Interviewer: A lone cysteine sits on a strand in the binding site of our target, a RapZ C-terminal domain-containing protein from Actinomycetes.

The target is: MNYSDSEFPWVHIETFGFEHGVPETVIGCLLVDLRGADLDDPAATAELDGRNGKDSDVVQHVMASRMAFTRIEQIVGQAKALLDFNARKNFTLRVLIGDETGRTRAVVVGDAVAEILTARGIPTEVEHHHLGIDTPK

The starting minibinder is: MRIKVMPFGVVFQLKGHPFGIFGNRKMSEEQIEELYQKLIEAGGNAQELWRIALDFMRELEEFEIDFEEYEEDYEEYQEDFEEFLEEDYEDFQ

This is the structural model for those sequences.
């Protein structure tokens, strides 16, 4: 499959916080729910509380989780399967990755998935919907 | 509308377009059937289907993760997901 020369991305990764509501979904979407114990939550660590997924210490914390690489590879594999299907439909694949706040685990995982897809020659863009948004508690 | 509920997620096809939800907890066979029935009863509104599935799977987060079973189950889930997509492609011809 030749992805070069695309005027728009083949994959659009959107990270979000479930506390802010799931983004409006339509067709050609993959939703990934990261709210669970398989990825260490940086907010549970006093030194990382209040920091976000662009902070290298937060990235290291999330990526040190036992299941981090496995989860990222599974997301890449599912996205690839949908891309192969969507090529017949001419739609950009939306990959929606959520954690509770949308500031940490989803951001780290979303950036990692995008890096892998890009390295494989798949035009990919990332949008972090809630990276700078405080919890509305 | 086609729906396939698998141990770690659910795939829908609405108007010939597939979309999926990928969670982090394994559902039992009874839970799979229960979720399937809720989705069929809700009908073809994509946002409602996503809300129902996410609420259902969120209630499962209390279970401890067996890392080896988790990895093996996701590989089987990926194969089922690809098979579901292939079946739709052939039917579309």
């Amino acid at each position: 499959m030749n992805y070069s020369d695309s005027e728009f991305p083949w994959v659009h990764i959107e990270t979000f916080g479930f506390e802010h509501g799931v983004p409006e979904t339509v067709i050609g979407c993959l939703l990934v729910d990261l709210r669970g114990a398989d990825l260490d939550d940086p907010a549970a660590t006093a030194e990382l509380d209040g920091r976000n997924g662009k902070d290298s210490d937060v990235v290291q914390h999330v990526m040190a989780s036992r299941m981090a690489f496995t989860r990222i590879e599974q997301i890449v594999g599912q996205a690839k399967a949908l891309l192969d299907f969507n090529a017949r439909k001419n739609f950009t694949l939306r990959v929606l990755i959520g954690d509770e706040t949308g500031r940490t685990r989803a951001v780290v995982v979303g950036d990692a998935v995008a890096e892998i897809l890009t390295a494989r020659g798949i035009p990919t863009e990332v949008e972090h919907h809630h990276l700078g948004i405080d919890t509305p508690k | 509308m086609r729906i396939k509920v698998m141990p770690f997620g659910v795939v829908f096809q609405l108007k010939g377009h597939p979309f999926g939800i990928f969670g982090n907890r394994k559902m039992s066979e009874e839970q799979i059937e229960e979720l399937y029935q809720k989705l069929i009863e809700a009908g073809g509104n994509a946002q409602e289907l996503w809300r129902i599935a996410l609420d259902f799977m969120r209630e499962l987060e209390e279970f401890e993760i067996d890392f080896e079973e988790y990895e093996e189950d996701y590989e089987e889930y990926q194969e089922d997901f690809e098979e579901f997509l292939e079946e739709d492609y052939e039917d579309f011809q």

How should I read the comparisons?

Designer: All structures and binding effects here come from computation, not measurement. Each variant is compared with the parent sequence, the best so far. Substituted positions are the binder's, and the residues they touch are the target's.

Interviewer: G20 pairs with the backbone of C29 and L31. F22 pairs with L31 and D33 and lies against V32, R71, Q74 and Q78. Does G to V at position 20, with F to E at position 22, reduce binding?

Designer: No, predicted binding increases greatly, and this becomes the parent sequence. V20 keeps its pairing and adds contact with L30 and L82, while E22 hydrogen-bonds to Q78 and the L31 backbone. Filling a hydrophobic gap and matching a polar patch may both help.

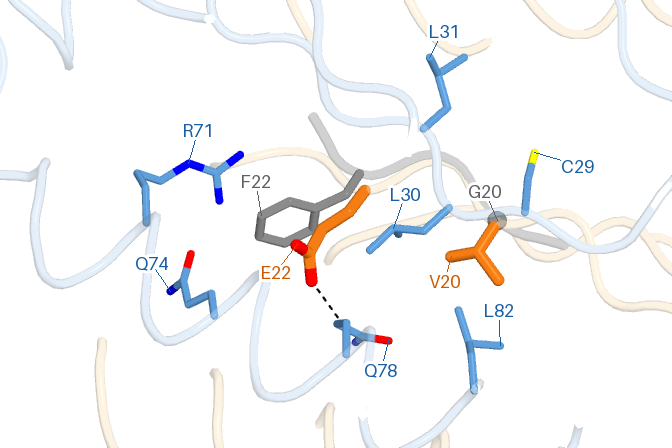
G to V at position 20 and F to E at position 22 near L30, Q78 and L82, with old side chains gray, new ones orange and target residues blue. Throughout, dashed lines are the polar contacts of just the one model drawn; the discussion ignores those that don't recur across predictions.

Interviewer: E71 has no lasting target contact. True or false: E to L at position 71 costs some binding.

Designer: False; it gains predicted binding and is carried forward. L71 only grazes T70, so its contacts explain little.

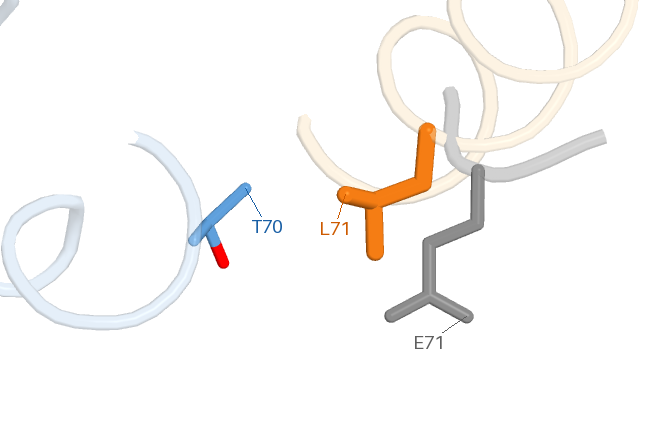
E to L at position 71, beside target T70.

Interviewer: Binder Y74 rests against target Q74. Should Y to F at position 74 be avoided?

Designer: Yes, modelled binding drops sharply. F74 still meets Q74, so the hydroxyl seems important, though its contacts don't show why.

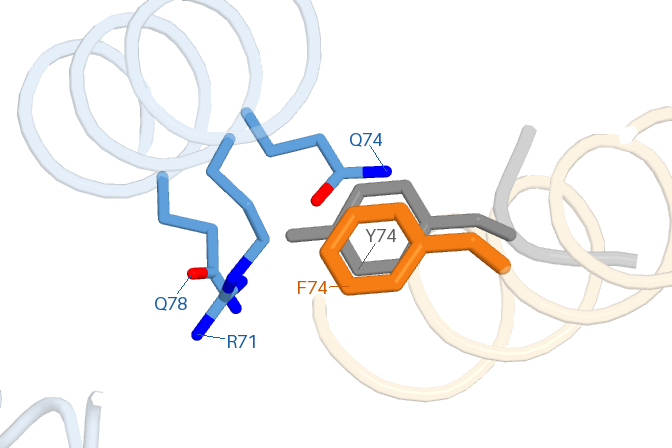
Y to F at position 74, with target R71, Q74 and Q78.

Interviewer: N24 hydrogen-bonds to R71 and the D33 backbone, and touches G36 and A37. I need to at least match the parent sequence. Does N to Y at position 24 clear that bar?

Designer: No, it is predicted to fall short. Y24 lies against V32, A37 and R71, which probably cannot repay losing both hydrogen bonds.

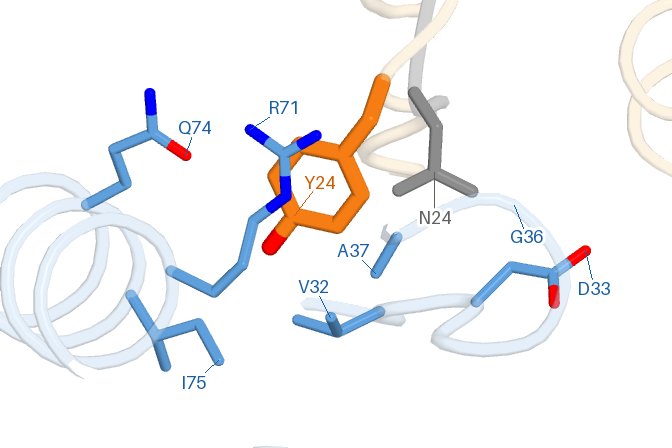
N to Y at position 24, among target V32, D33, A37 and R71.

Interviewer: F81 nestles against Q78, A81 and L82. Does F to M at position 81 reduce binding?

Designer: Yes, it reduces computed binding. M81 merely brushes Q78, suggesting that a flexible chain covers this helix less well than a broad ring.

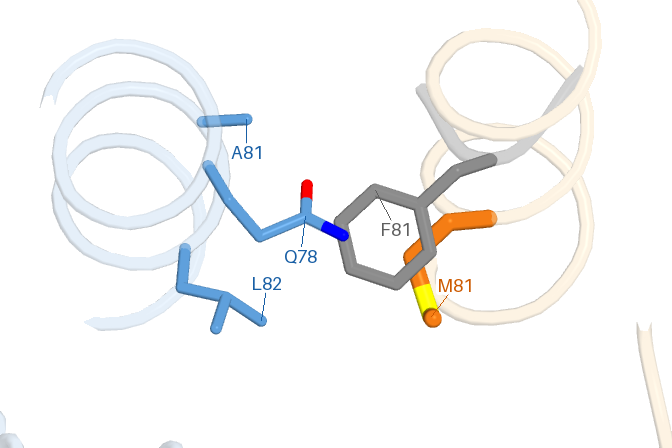
F to M at position 81, facing target Q78, A81 and L82.

Interviewer: Y70 touches M67 and hydrogen-bonds to Q74. True or false: Y to V at position 70 sacrifices binding.

Designer: True, much predicted binding is lost. V70 keeps M67, but has no hydroxyl and is presumably too short to reach Q74.

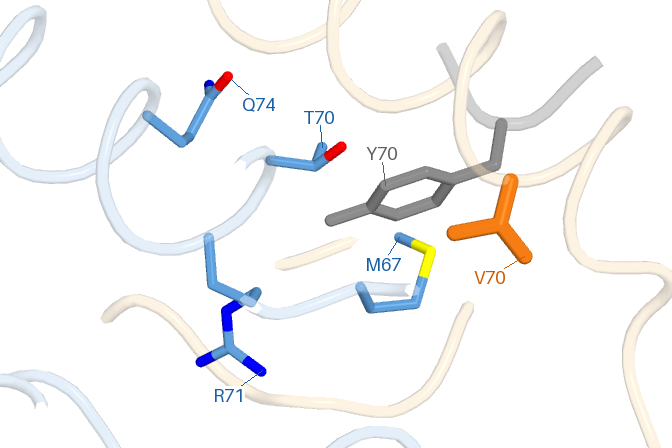
Y to V at position 70, near target M67 and Q74.

Interviewer: L54 sits against target F18 and L31. Should L to W at position 54 be avoided?

Designer: Yes, expected binding drops steeply. W54 adds V22 and D33, but binder N24 and R25 lose contact with G36. The bulky ring may displace that binder loop.

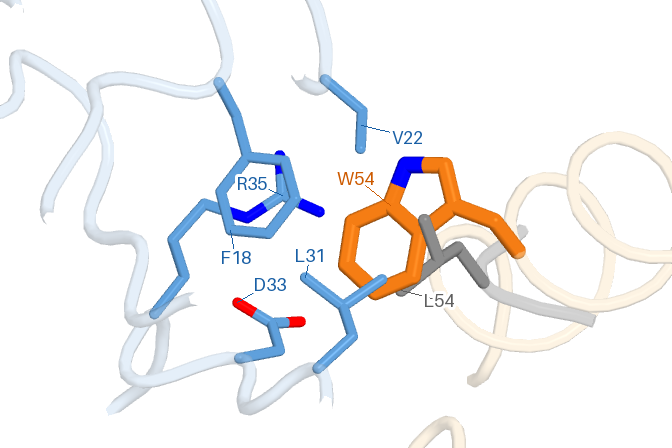
L to W at position 54, with target F18, V22, L31 and D33.

Interviewer: W50 contacts V22, T25, L31 and L96, and Y89 meets F85. Does W to I at position 50, with Y to F at position 89, at least equal the parent sequence?

Designer: Yes, and surpasses it in the predictions, so both substitutions stay. I50 only skims V22, T25 and L31, F89 keeps F85, and binder F19 gains I27 and G28. Less bulk may let the strand settle, but neither substitution can be credited alone.

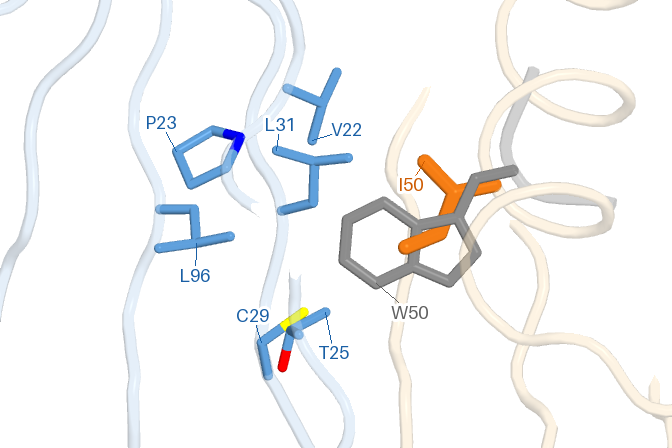
W to I at position 50, near target V22, T25, L31 and L96.

Interviewer: F19 lies along T25, I27, G28 and C29. Does F to D at position 19 reduce binding?

Designer: Yes, by a large predicted margin. D19 keeps I27 and hydrogen-bonds to the G28 and C29 backbone, but binder P18 loses its pairing with C29. Burying a charge in place of a ring is probably costly.

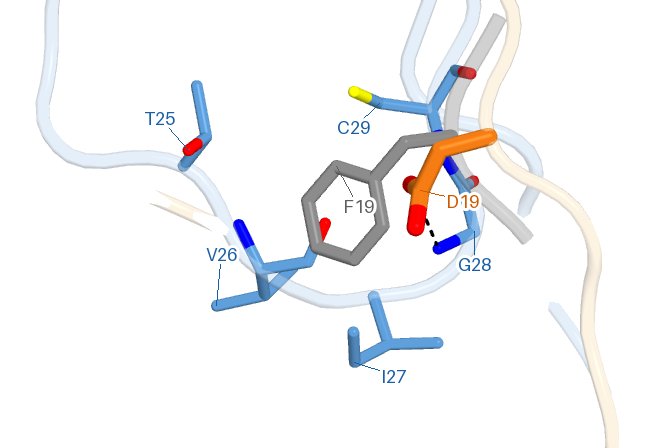
F to D at position 19, along target T25 through C29.

Interviewer: P18 pairs with C29, and both P18 and F89 touch F85. True or false: P to T at position 18, with F to Y at position 89, costs binding.

Designer: False; modelled binding is retained, though the parent sequence stays unchanged. T18 keeps the pairing. Both positions loosen from F85, while binder L85 and E86 now touch it, perhaps compensating.

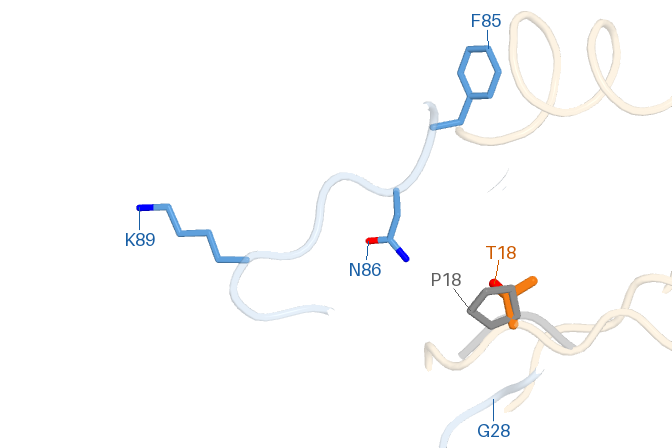
P to T at position 18, near target G28 and F85.

Interviewer: P18 has those same partners, and N24 bonds to the D33 backbone beside G36 and A37. Should P to A at position 18, with N to W at position 24, be avoided?

Designer: Yes, predicted binding drops. A18 keeps proline's partners, while W24 touches G36, A37 and D38 without the hydrogen bond. That echoes tyrosine at 24, though either substitution could be responsible.

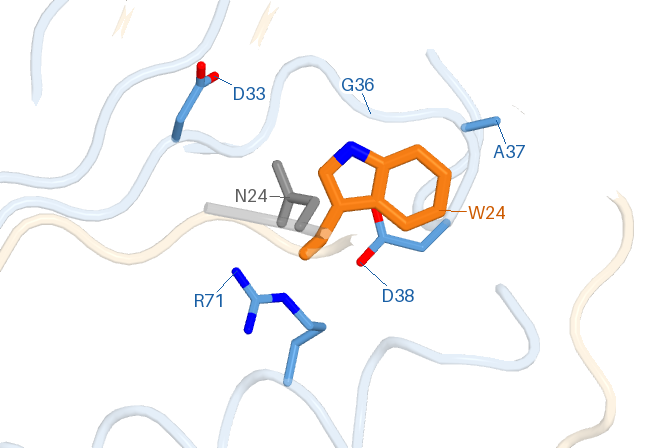
N to W at position 24, with target D33, G36, A37 and D38.

Interviewer: Y77 hydrogen-bonds to Q78, and F89 leans on F85. Is Y to T at position 77, with F to W at position 89, at least as good as the parent sequence?

Designer: No, its computed binding falls far short. W89 keeps F85, but T77 has no stable partner. Losing the bond to Q78 is a plausible cause, though not an isolated one.

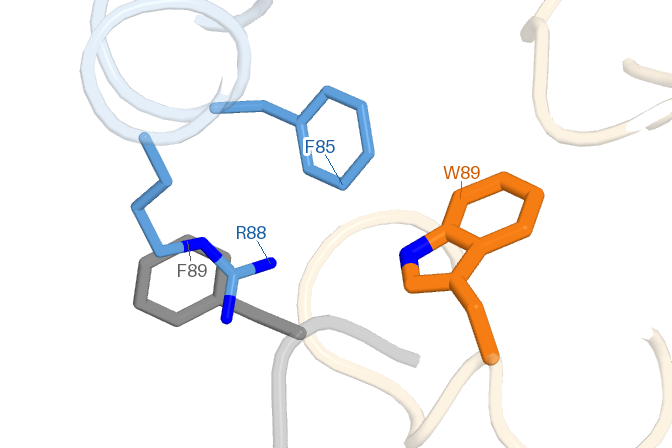
F to W at position 89 near target F85 and R88, with the old binder laid onto the new pose.

Interviewer: Q47 touches E24 and hydrogen-bonds to the T25 backbone. Does Q to N at position 47 reduce binding?

Designer: No, predicted binding holds, and the parent sequence stands. N47 makes the same contacts, so the shorter amide apparently suffices.

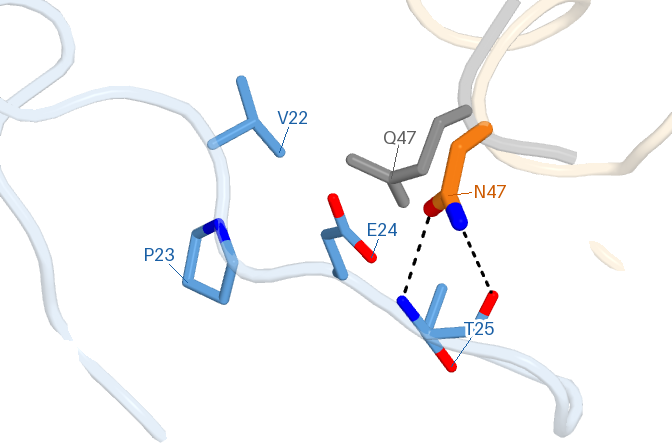
Q to N at position 47, beside target E24 and T25.

Interviewer: Q13 just grazes F85. True or false: Q to K at position 13 gives up binding.

Designer: False; expected binding is about the same, and the substitution isn't kept. K13 has no steady partner, suggesting a peripheral position.

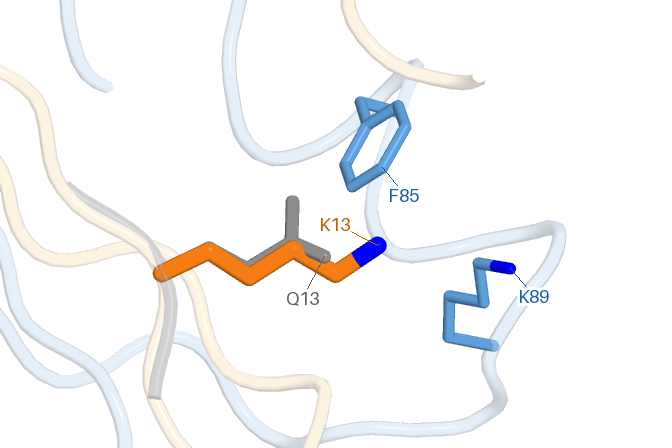
Q to K at position 13, near target F85 and K89.

Interviewer: Y77 bonds to Q78, while Q93 has no regular contact. Should Y to F at position 77, with Q to I at position 93, be avoided?

Designer: Yes, modelled binding plunges. F77 scarcely reaches Q78, binder E22 also loses its bond there, and I93 stays unengaged. Suspicion again falls on the Y77 hydroxyl, although no variant removes it alone.

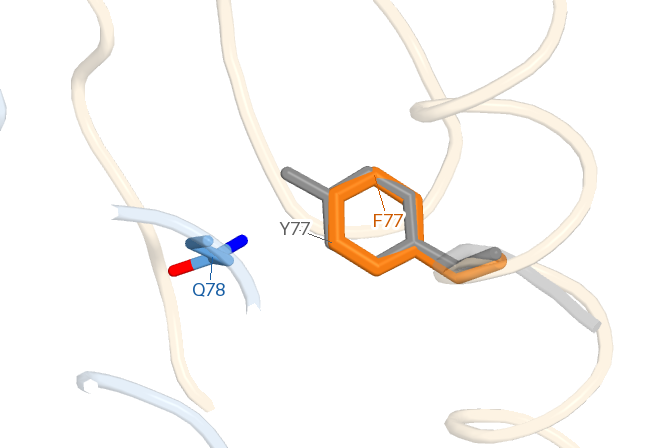
Y to F at position 77, facing target Q78.

Interviewer: Y74 rests on Q74. Does Y to H at position 74 meet the bar set by the parent sequence?

Designer: No, it falls short in the predictions, even though H74 keeps the contact and adds a hydrogen bond to Q74. Its smaller penalty than phenylalanine's hints that polarity helps here, with tyrosine fitting best.

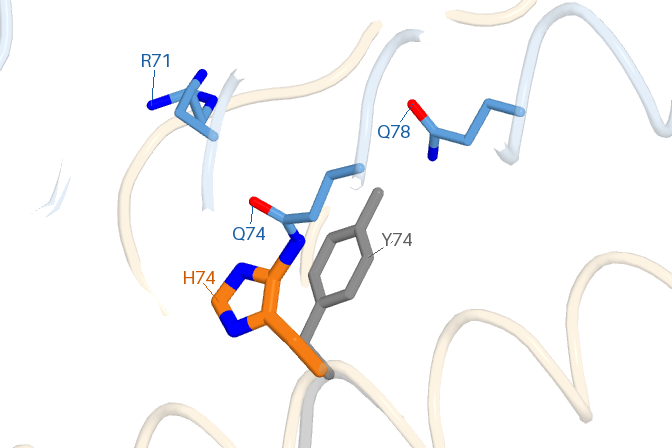
Y to H at position 74, with target R71, Q74 and Q78.

Interviewer: G23 lightly touches R71, and Q93 is unengaged. Does G to D at position 23, with Q to E at position 93, reduce binding?

Designer: Yes, it reduces predicted binding. D23 sits near the likewise negative D33, while E93 only brushes R88. Repulsion is the likelier cause, though the two effects aren't separated.

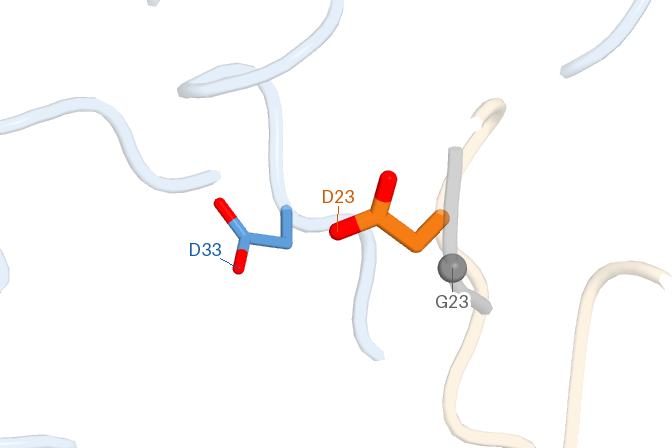
G to D at position 23, beside target D33.

Interviewer: Which design comes out best overall?

Designer: The one with V20, E22, I50, L71 and F89. It is predicted to bind far better than the start, with a confidently modelled interface.

Its sequence is: MRIKVMPFGVVFQLKGHPFVIEGNRKMSEEQIEELYQKLIEAGGNAQELIRIALDFMRELEEFEIDFEEYLEDYEEYQEDFEEFLEEDFEDFQ

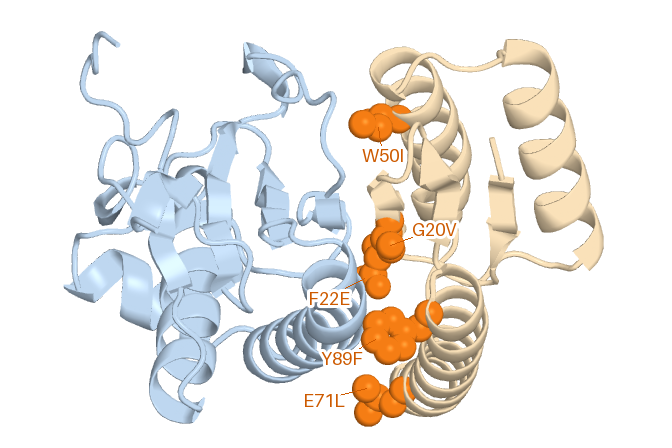
The final complex, with the target pale blue, the binder pale orange and side chains that differ from the start as orange spheres.

Interviewer: What does this target want from a binder?

Designer: The predictions favor a strand paired with target C29 and L31, carrying an aromatic ring at 19 and, as a pair, a small hydrophobic residue at 20 and glutamate at 22. In the following loop they favor a small hydrogen-bonding residue at 24. Along the target helix, they prefer tyrosines at 70, 74 and probably 77 facing Q74 and Q78, leucine over glutamate at 71, and phenylalanine at 81 against A81 and L82.

They disfavor large rings at 24 and 54, aspartate at 19 and probably 23, and replacing those tyrosines, even with close relatives.